The target is an Acidobacteriota protein containing an RNA polymerase sigma factor 70 region 4 type 2 domain: MDRLEKVALLKKGLSRLSPELREAVILRDIEELSYQEIGNILRIPDGTVKSRINRGRVELAKYLQKYRPFTHGFSA

The starting binder is an antibody Fv: VH: EVQLVQSGAEVKKPGESLKISCKGSGYNIAESYVGWVRQMPGEGLEWLGIIHADYSLIKYSPSFQGQVTISVDKSINTAYLHWSSLKASDTAMYFCARYPGFRKKLKKGEKEKYPWGQGTLVTVSS VL: EIQMTQSPSTLSASVGDRVTITCRASQSFSKLLAWYQQKPGKAPKLLIYKASILQSGVPSRFSASGSGTEFTLTISGLQPDDFATYYCQQNGAFPSAFGQGTKVEIK

In silico complex, binder last:
Amino acid sequence: MDRLEKVALLKKGLSRLSPELREAVILRDIEELSYQEIGNILRIPDGTVKSRINRGRVELAKYLQKYRPFTHGFSA
Amino acid sequence: EVQLVQSGAEVKKPGESLKISCKGSGYNIAESYVGWVRQMPGEGLEWLGIIHADYSLIKYSPSFQGQVTISVDKSINTAYLHWSSLKASDTAMYFCARYPGFRKKLKKGEKEKYPWGQGTLVTVSS
Amino acid sequence: EIQMTQSPSTLSASVGDRVTITCRASQSFSKLLAWYQQKPGKAPKLLIYKASILQSGVPSRFSASGSGTEFTLTISGLQPDDFATYYCQQNGAFPSAFGQGTKVEIK
């Protein structure tokens, strides 16, 4: 699976998350912001930032595995 | 070239619906942030909200939350600002703009253009 | 919400002058600050984003710096084309906010 296919699958997966989890994952994993910077942007405590990122990543991983035939054989 | 072209001026009555458009050319608007800005007659600039269509991210100013809807139709490279019921206080110039991302530093080799649309005058009067 | 206050509200200057516009935030935020130029009847034009990065095609006489709560835009060698209103905008916290504007008048 090339990088363009990974990005396309990620975009689809992001659209399935709740808005709060989605924005946290976007700011962390795509915009590459620190937890503190995300908390400042979203006006939420650091603990809430960490929780939303963790839950968002878990839900995204579940979606990607369920709706993508194979990602086995490379680091996911 | 990279441009945002907005729909023409509108004259409406209170209670009517309205959807104004912002068409991108020279780039795919779904791949970046698009913001909407209001300027009331003789006043400064007011942020309404922002959308990134590819990431399904939408944020509204609290002052406009529930009063307008921001959307993108990716198939025609067009962003929209939509009122279900206009008020006289909605009379203003409305701009769309391409916004940079939230990263503080540029991505490698990136020299993007961030144009504004030319504006759409909306007049709401009885 | 982070409020942005510009100073001065109006300034008069001559061609060739160096002018400085200040934008202060009610709270510290990241360097996600932009500067815009707007002429009457026209859309705003991006000059500077992320506090200090010059937008492509903007003359090098425009520069900006700042962090935390205080940011500045400087025009070195003011030109007749620079007569306009200037706005700062913070994008470092939702909701975003603009300063109230600074009108630069050229004699």
């Amino acid at each position: 699976m090339d990088r363009l296919e990974k990005v396309a699958l990620l975009k689809k997966g992001l659209s399935r998350l709740s808005p709060e989890l989605r924005e946290a994952v976007i700011l962390r994993d795509i915009e590459e912001l620190s937890y503190q910077e995300i908390g400042n942007i979203l006006r939420i405590p650091d603990g809430t930032v960490k929780s939303r990122i963790n839950r968002g990543r878990v839900e995204l991983a579940k979606y990607l595995q369920k709706y993508r035939p194979f990602t086995h054989g490379f680091s996911a | 070239e990279v441009q945002l072209v907005q729909s023409g001026a509108e004259v409406k009555k209170p209670g009517e619906s309205l959807k104004i458009s912002c068409k991108g050319s020279g780039y795919n608007i779904a791949e970046s942030y698009v913001g909407w800005v209001r300027q009331m007659p003789g006043e400064g600039l007011e942020w309404l909200g922002i959308i990134h269509a590819d990431y399904s991210l939408i944020k509204y100013s609290p002052s406009f939350q529930g009063q307008v809807t921001i959307s993108v139709d990716k198939s025609i490279n067009t962003a929209y600002l939509h009122w279900s019921s206009l008020k006289a206080s909605d009379t203003a110039m409305y701009f769309c703009a391409r916004y940079p991302g939230f990263r503080k530093k540029l991505k490698k080799g990136e020299k993007e253009k961030y144009p504004w649309g030319q504006g759409t005058l909306v007049t709401v009067s009885s | 919400e982070i409020q942005m206050t510009q100073s001065p509200s109006t300034l008069s200057a001559s061609v060739g002058d160096r002018v400085t516009i200040t934008c202060r935030a009610s709270q510290s935020f990241s360097k996600l600050l932009a500067w815009y130029q707007q002429k009457p009847g026209k859309a705003p034009k991006l000059l500077i984003y992320k506090a200090s990065i010059l937008q492509s095609g903007v003359p090098s006489r425009f520069s900006a710096s700042g962090s935390g709560t205080e940011f500045t835009l400087t025009i070195s060698g003011l030109q007749p084309d620079d007569f306009a209103t200037y706005y700062c905008q913070q994008n470092g916290a939702f909701p975003s906010a603009f300063g109230q504007g600074t009108k630069v008048e050229i004699k």

H: and L: mark the binder's heavy and light chains, each numbered sequentially, and unprefixed residues are the target's. All structures and binding outcomes here are computed, not measured.

The site is largely helical, with hydrophobic I26, L27, I30, I41 and L42 bordered by acidic E23, E31, E32 and E37 and basic K11, R22 and R43. CDR-H2 lies along K11 to I30, CDR-H1 and CDR-H3 meet at E31, and the light chain covers I41 to R43. Each trial alters the best design so far, called the reference.

Is the variant with H:Y55F, H:R103K and L:G92L a predicted upgrade or downgrade? A downgrade. H:F55 still rests on I26 and I30, H:K103 keeps the salt bridge to E32, and L:L92 settles against I41. Elsewhere H:F102 gains L33, but H:S56 leaves S15 and L:Q27 loses its hydrogen bond to R43. These modest shifts do not clearly explain the result.

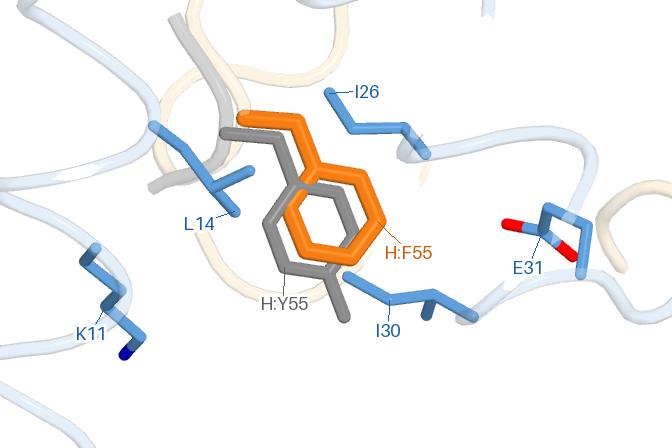
H:Y55F beside K11, L14, I26, I30 and E31, with the old side chain gray, the new one orange and the target's residues blue. Here and below, any dashes link polar atoms that lie close in one sampled model; the text counts only contacts that most of the models share.

Would you keep or drop H:Y55T with H:R103V? Drop them; predicted binding suffers badly, and no reliable pose emerges. Threonine may be too short to cover I26 and I30 as the tyrosine ring does, and valine cannot pair with E32.

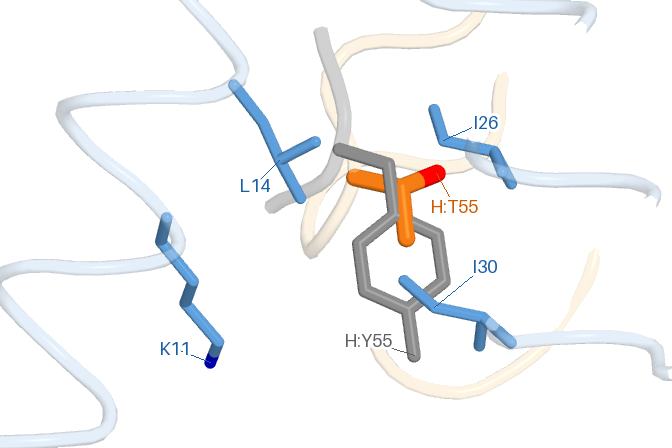
H:Y55T with K11, L14, I26 and I30.

Might H:S56L with H:L57F be expected to weaken binding? No; this variant should bind better, and it becomes the reference. In CDR-H2, H:L56 keeps serine's contacts with S15 and R22, including the backbone hydrogen bond to R22. H:F57 holds E23 and I26 and also reaches L27. Burying more hydrophobic surface plausibly helps, even though H:R103 now sits near the like-charged R3.

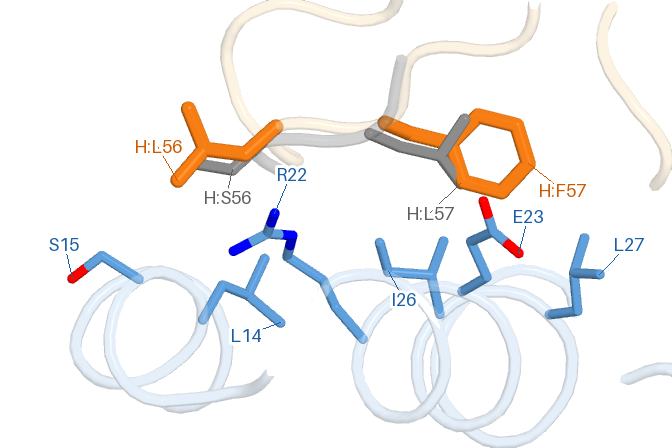
H:S56L and H:L57F with S15, R22, E23, I26 and L27.

Claim: H:Y99E, H:F102W and L:L32F improve predicted binding. Agree or disagree? Agree, and all are carried forward. In CDR-H3, H:W102 keeps L27 and E31, adding L33, I41 and a backbone hydrogen bond to E31. In CDR-L1, L:F32 lies against L33, whereas leucine only grazed I41. The larger rings seem to fill this hydrophobic patch better. H:99 has no lasting target contact before or after.

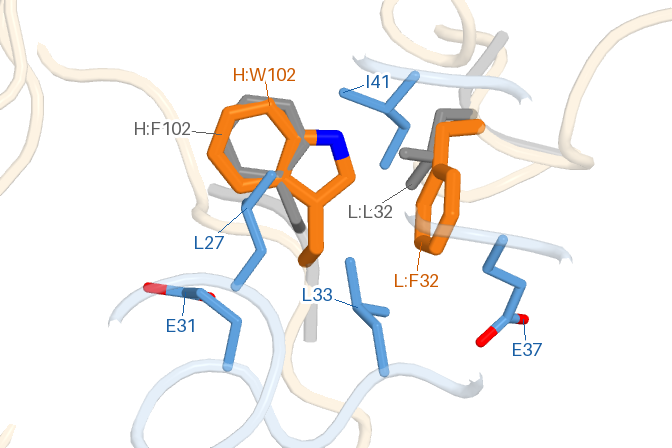
H:F102W and L:L32F with L27, E31, L33, E37 and I41.

Do H:F57E, H:R103K and L:F94M make a predicted upgrade or downgrade? A large downgrade, with no dependable pose. Glutamate replaces a ring on I26 and L27 and could repel E23. Lysine may not reproduce arginine's bonding around I30, E31 and E32, and methionine lacks the ring that covers I41 and L42.

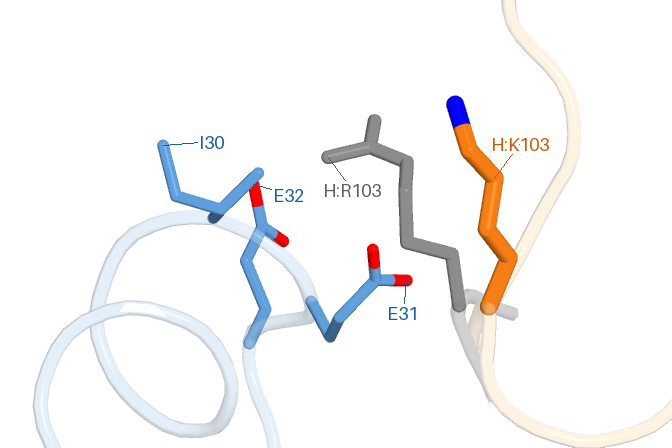
H:R103K with I30, E31 and E32.

Would you keep or drop H:Y33V with H:I58D? Drop them; modelled binding suffers. Valine cannot supply the hydrogen bond that CDR-H1's tyrosine makes to E31, a likely cost. H:58 gives up only a faint contact with E23, but neighboring H:F57 slips off L27.

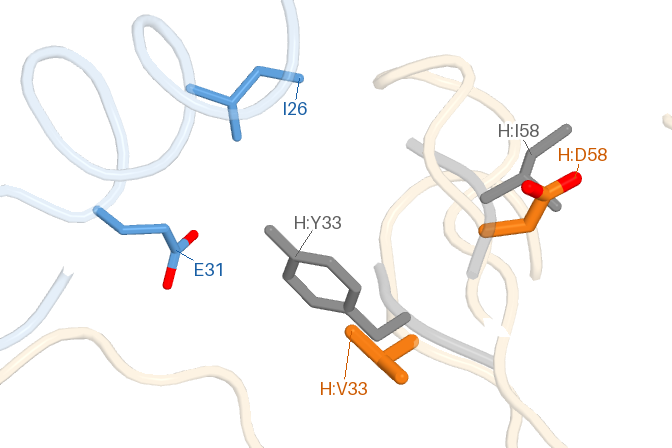
H:Y33V and H:I58D with I26 and E31.

Might H:L56I, H:R103W and L:N91W be expected to bind more poorly? No; they should bind better, and they join the reference. H:I56 keeps leucine's contacts, and L:91 still just brushes I41. H:W103 gives up arginine's bonds to I30, E31 and E32, and H:W102 loses its backbone hydrogen bond to E31. However, H:K104 now bonds to both E31 and E32, and H:Y55 reaches V7. The gain may come from this rearrangement, since the new side chains add little direct contact.

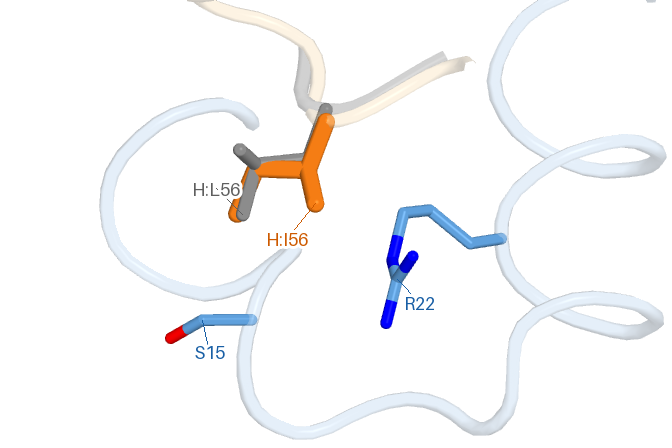
H:L56I with S15 and R22.

Claim: H:Y55K, H:I56L and L:P95L give a better predicted binder. Agree or disagree? Disagree; it is much worse and has no convincing pose. Leucine has already served at H:56, so suspicion falls on the others. Lysine brings positive charge toward K11, replacing a ring that spans V7, K11, L14, I26 and I30. L:P95 hardly meets R43 but may shape CDR-L3.

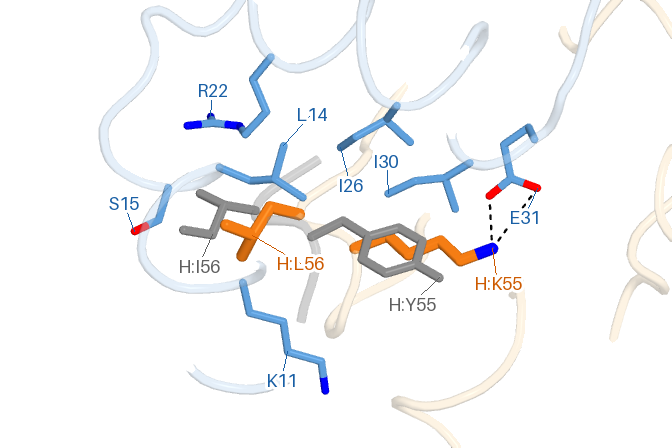
H:Y55K and H:I56L with K11, L14, S15, R22, I26 and I30.

Are H:I56G, H:K107G and L:F32T a predicted upgrade or downgrade? A steep downgrade. H:G56 keeps the backbone hydrogen bond to R22 but has no side chain to press on S15 and R22. H:G107 loses L4, L:T32 loses L33 and E37, and H:Y55 withdraws from V7, K11 and L14. Smaller residues apparently leave too much surface uncovered.

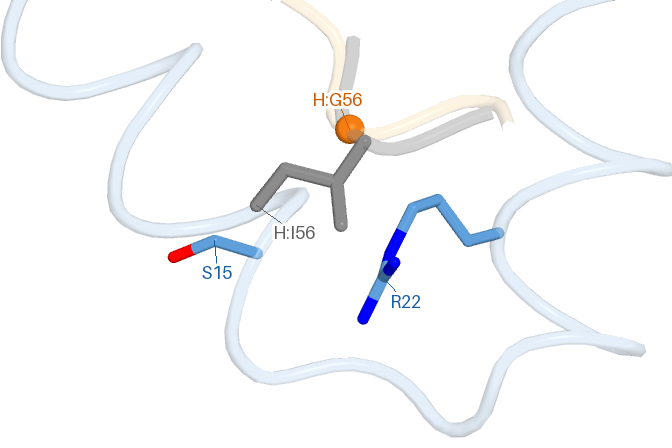
H:I56G with S15 and R22.

Would you keep or drop L:S30T, L:G92P and L:F94M? Drop them; computed binding declines. L:T30 loses serine's hydrogen bond to E37. L:P92 and L:M94 touch I41, but neither retains its backbone hydrogen bond to it, and proline has no amide hydrogen to donate. The L42 contact also goes, as do H:K104's bonds to E31 and E32. New bonds from H:W102 and H:W103 to E31 seem not to compensate.

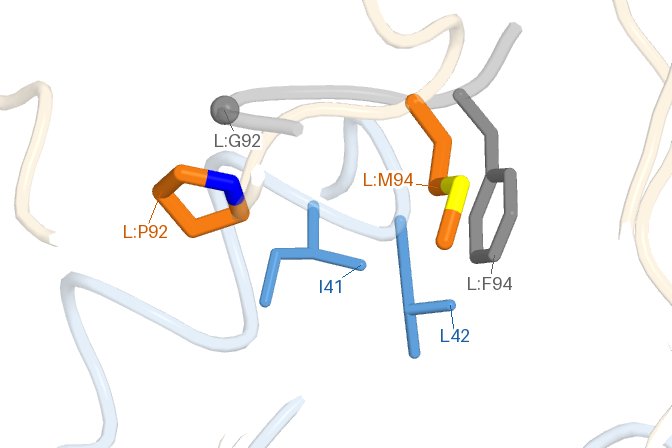
L:F94M and L:G92P with I41 and L42.

Might H:Y33I, H:K59Q and L:S30V be expected to weaken binding? Yes, far poorer binding is expected, and the pose is uncertain. Each removes a group that pairs with a glutamate: the H:Y33 hydroxyl with E31, the H:K59 charge with E23 and the L:S30 hydroxyl with E37. Those acids may be left without partners.

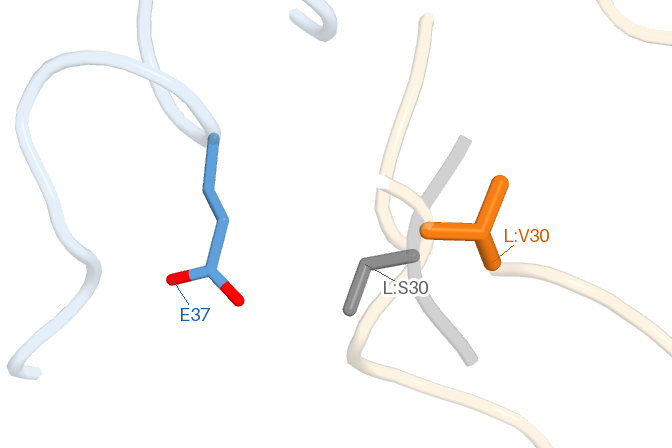
L:S30V with E37.

Claim: H:L106P, L:A93G and L:F94Y beat the reference in predicted binding. Agree or disagree? Disagree; the variant is worse. H:P106 abandons leucine's place on R3, L4 and V7, and its neighbors H:K105 and H:K107 lose R3 and L4, suggesting that proline reshapes CDR-H3. L:G93 loses R43. L:Y94 keeps the backbone bond to I41 but no longer nestles against I41 and L42.

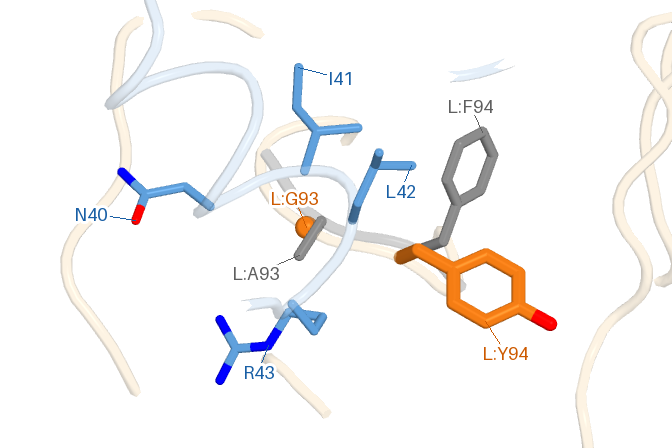
L:F94Y and L:A93G with N40, I41, L42 and R43.

Do H:Y33H, H:K107Y and L:F32K amount to a predicted upgrade or downgrade? A severe downgrade. L:K32 forms a salt bridge with E37 but gives up L33, while H:H33 loses E31 and H:Y107 loses L4. The binder shifts, and H:Y55 leaves V7, K11 and L14. New ion pairs, including H:K105 with E32, apparently cannot replace the lost fit.

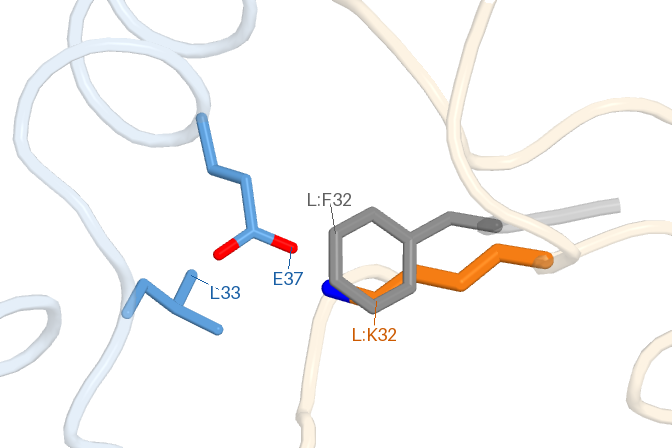
L:F32K with L33 and E37.

Would you keep or drop H:D54W, H:K104R and L:W91Y? Drop them; predicted binding falls sharply. H:W54 covers V7, K11 and L14, seemingly displacing H:Y55, and forfeits aspartate's salt bridge to K11, which now has the like-charged H:K74 nearby. H:R104 moves its salt bridge from E32 to E37 and loses the backbone bond to E31. L:Y91 loses only a glancing contact with I41.

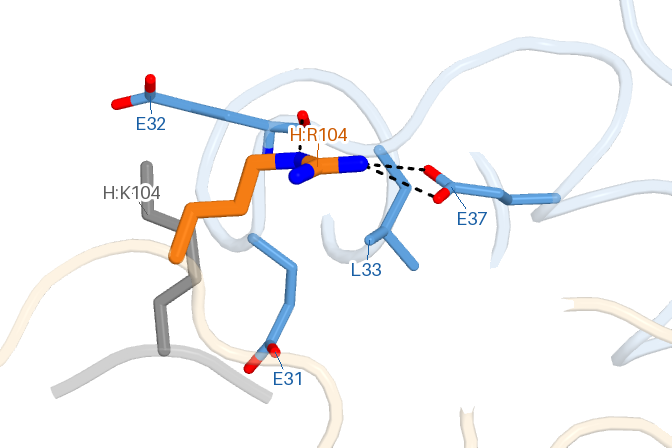
H:K104R with E31, E32, L33 and E37, the old binder overlaid on the new pose.

Might L:F32M, L:G92D and L:F94E be expected to bind more poorly? Yes, much poorer binding is expected, and no trustworthy pose is found. Methionine removes the ring on L33 and E37. The acids land where CDR-L3 meets hydrophobic I41 and L42, probably a costly place to bury charge.

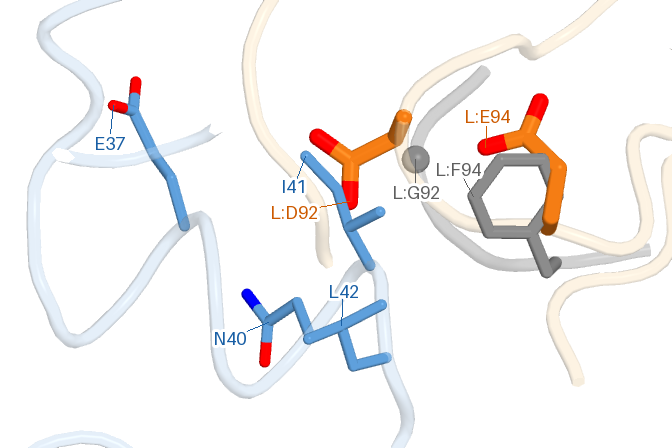
L:F94E and L:G92D with E37, N40, I41 and L42, the variant overlaid on the reference's pose.

The best design carries H:S56I, H:L57F, H:Y99E, H:F102W, H:R103W, L:L32F and L:N91W. It has a confidently modelled interface and is predicted to bind far better than the start: VH: EVQLVQSGAEVKKPGESLKISCKGSGYNIAESYVGWVRQMPGEGLEWLGIIHADYIFIKYSPSFQGQVTISVDKSINTAYLHWSSLKASDTAMYFCAREPGWWKKLKKGEKEKYPWGQGTLVTVSS VL: EIQMTQSPSTLSASVGDRVTITCRASQSFSKFLAWYQQKPGKAPKLLIYKASILQSGVPSRFSASGSGTEFTLTISGLQPDDFATYYCQQWGAFPSAFGQGTKVEIK

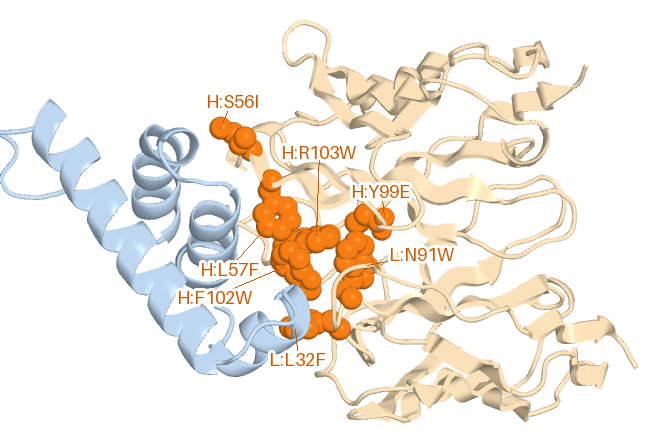
The final complex, with the target pale blue, the binder pale orange and side chains that differ from the start as orange spheres.

Because changes always come in groups, each position's role is an inference. The predictions favor broad hydrophobic coverage: tyrosine at H:55 spanning V7 to I30, phenylalanine at H:57 on I26 and L27, tryptophan at H:102 across L27, L33 and I41, and phenylalanines at L:32 on L33 and L:94 on I41 and L42. Aliphatic side chains suit H:56 against S15 and R22, and H:106 against L4 and V7.

Around these, they favor matched polar partners: H:D54 for K11, H:K59 for E23, H:Y33 for E31, H:K104 for E32 and L:S30 for E37. Arginine is dispensable at H:103 when H:K104 serves E32. Glycine at L:92 and phenylalanine at L:94 preserve the backbone hydrogen bonds to I41.

They disfavor shrinking or charging the hydrophobic contact residues, removing the polar partners, putting proline at H:106 or L:92, and adding bulk at H:54 where H:Y55 already covers the target.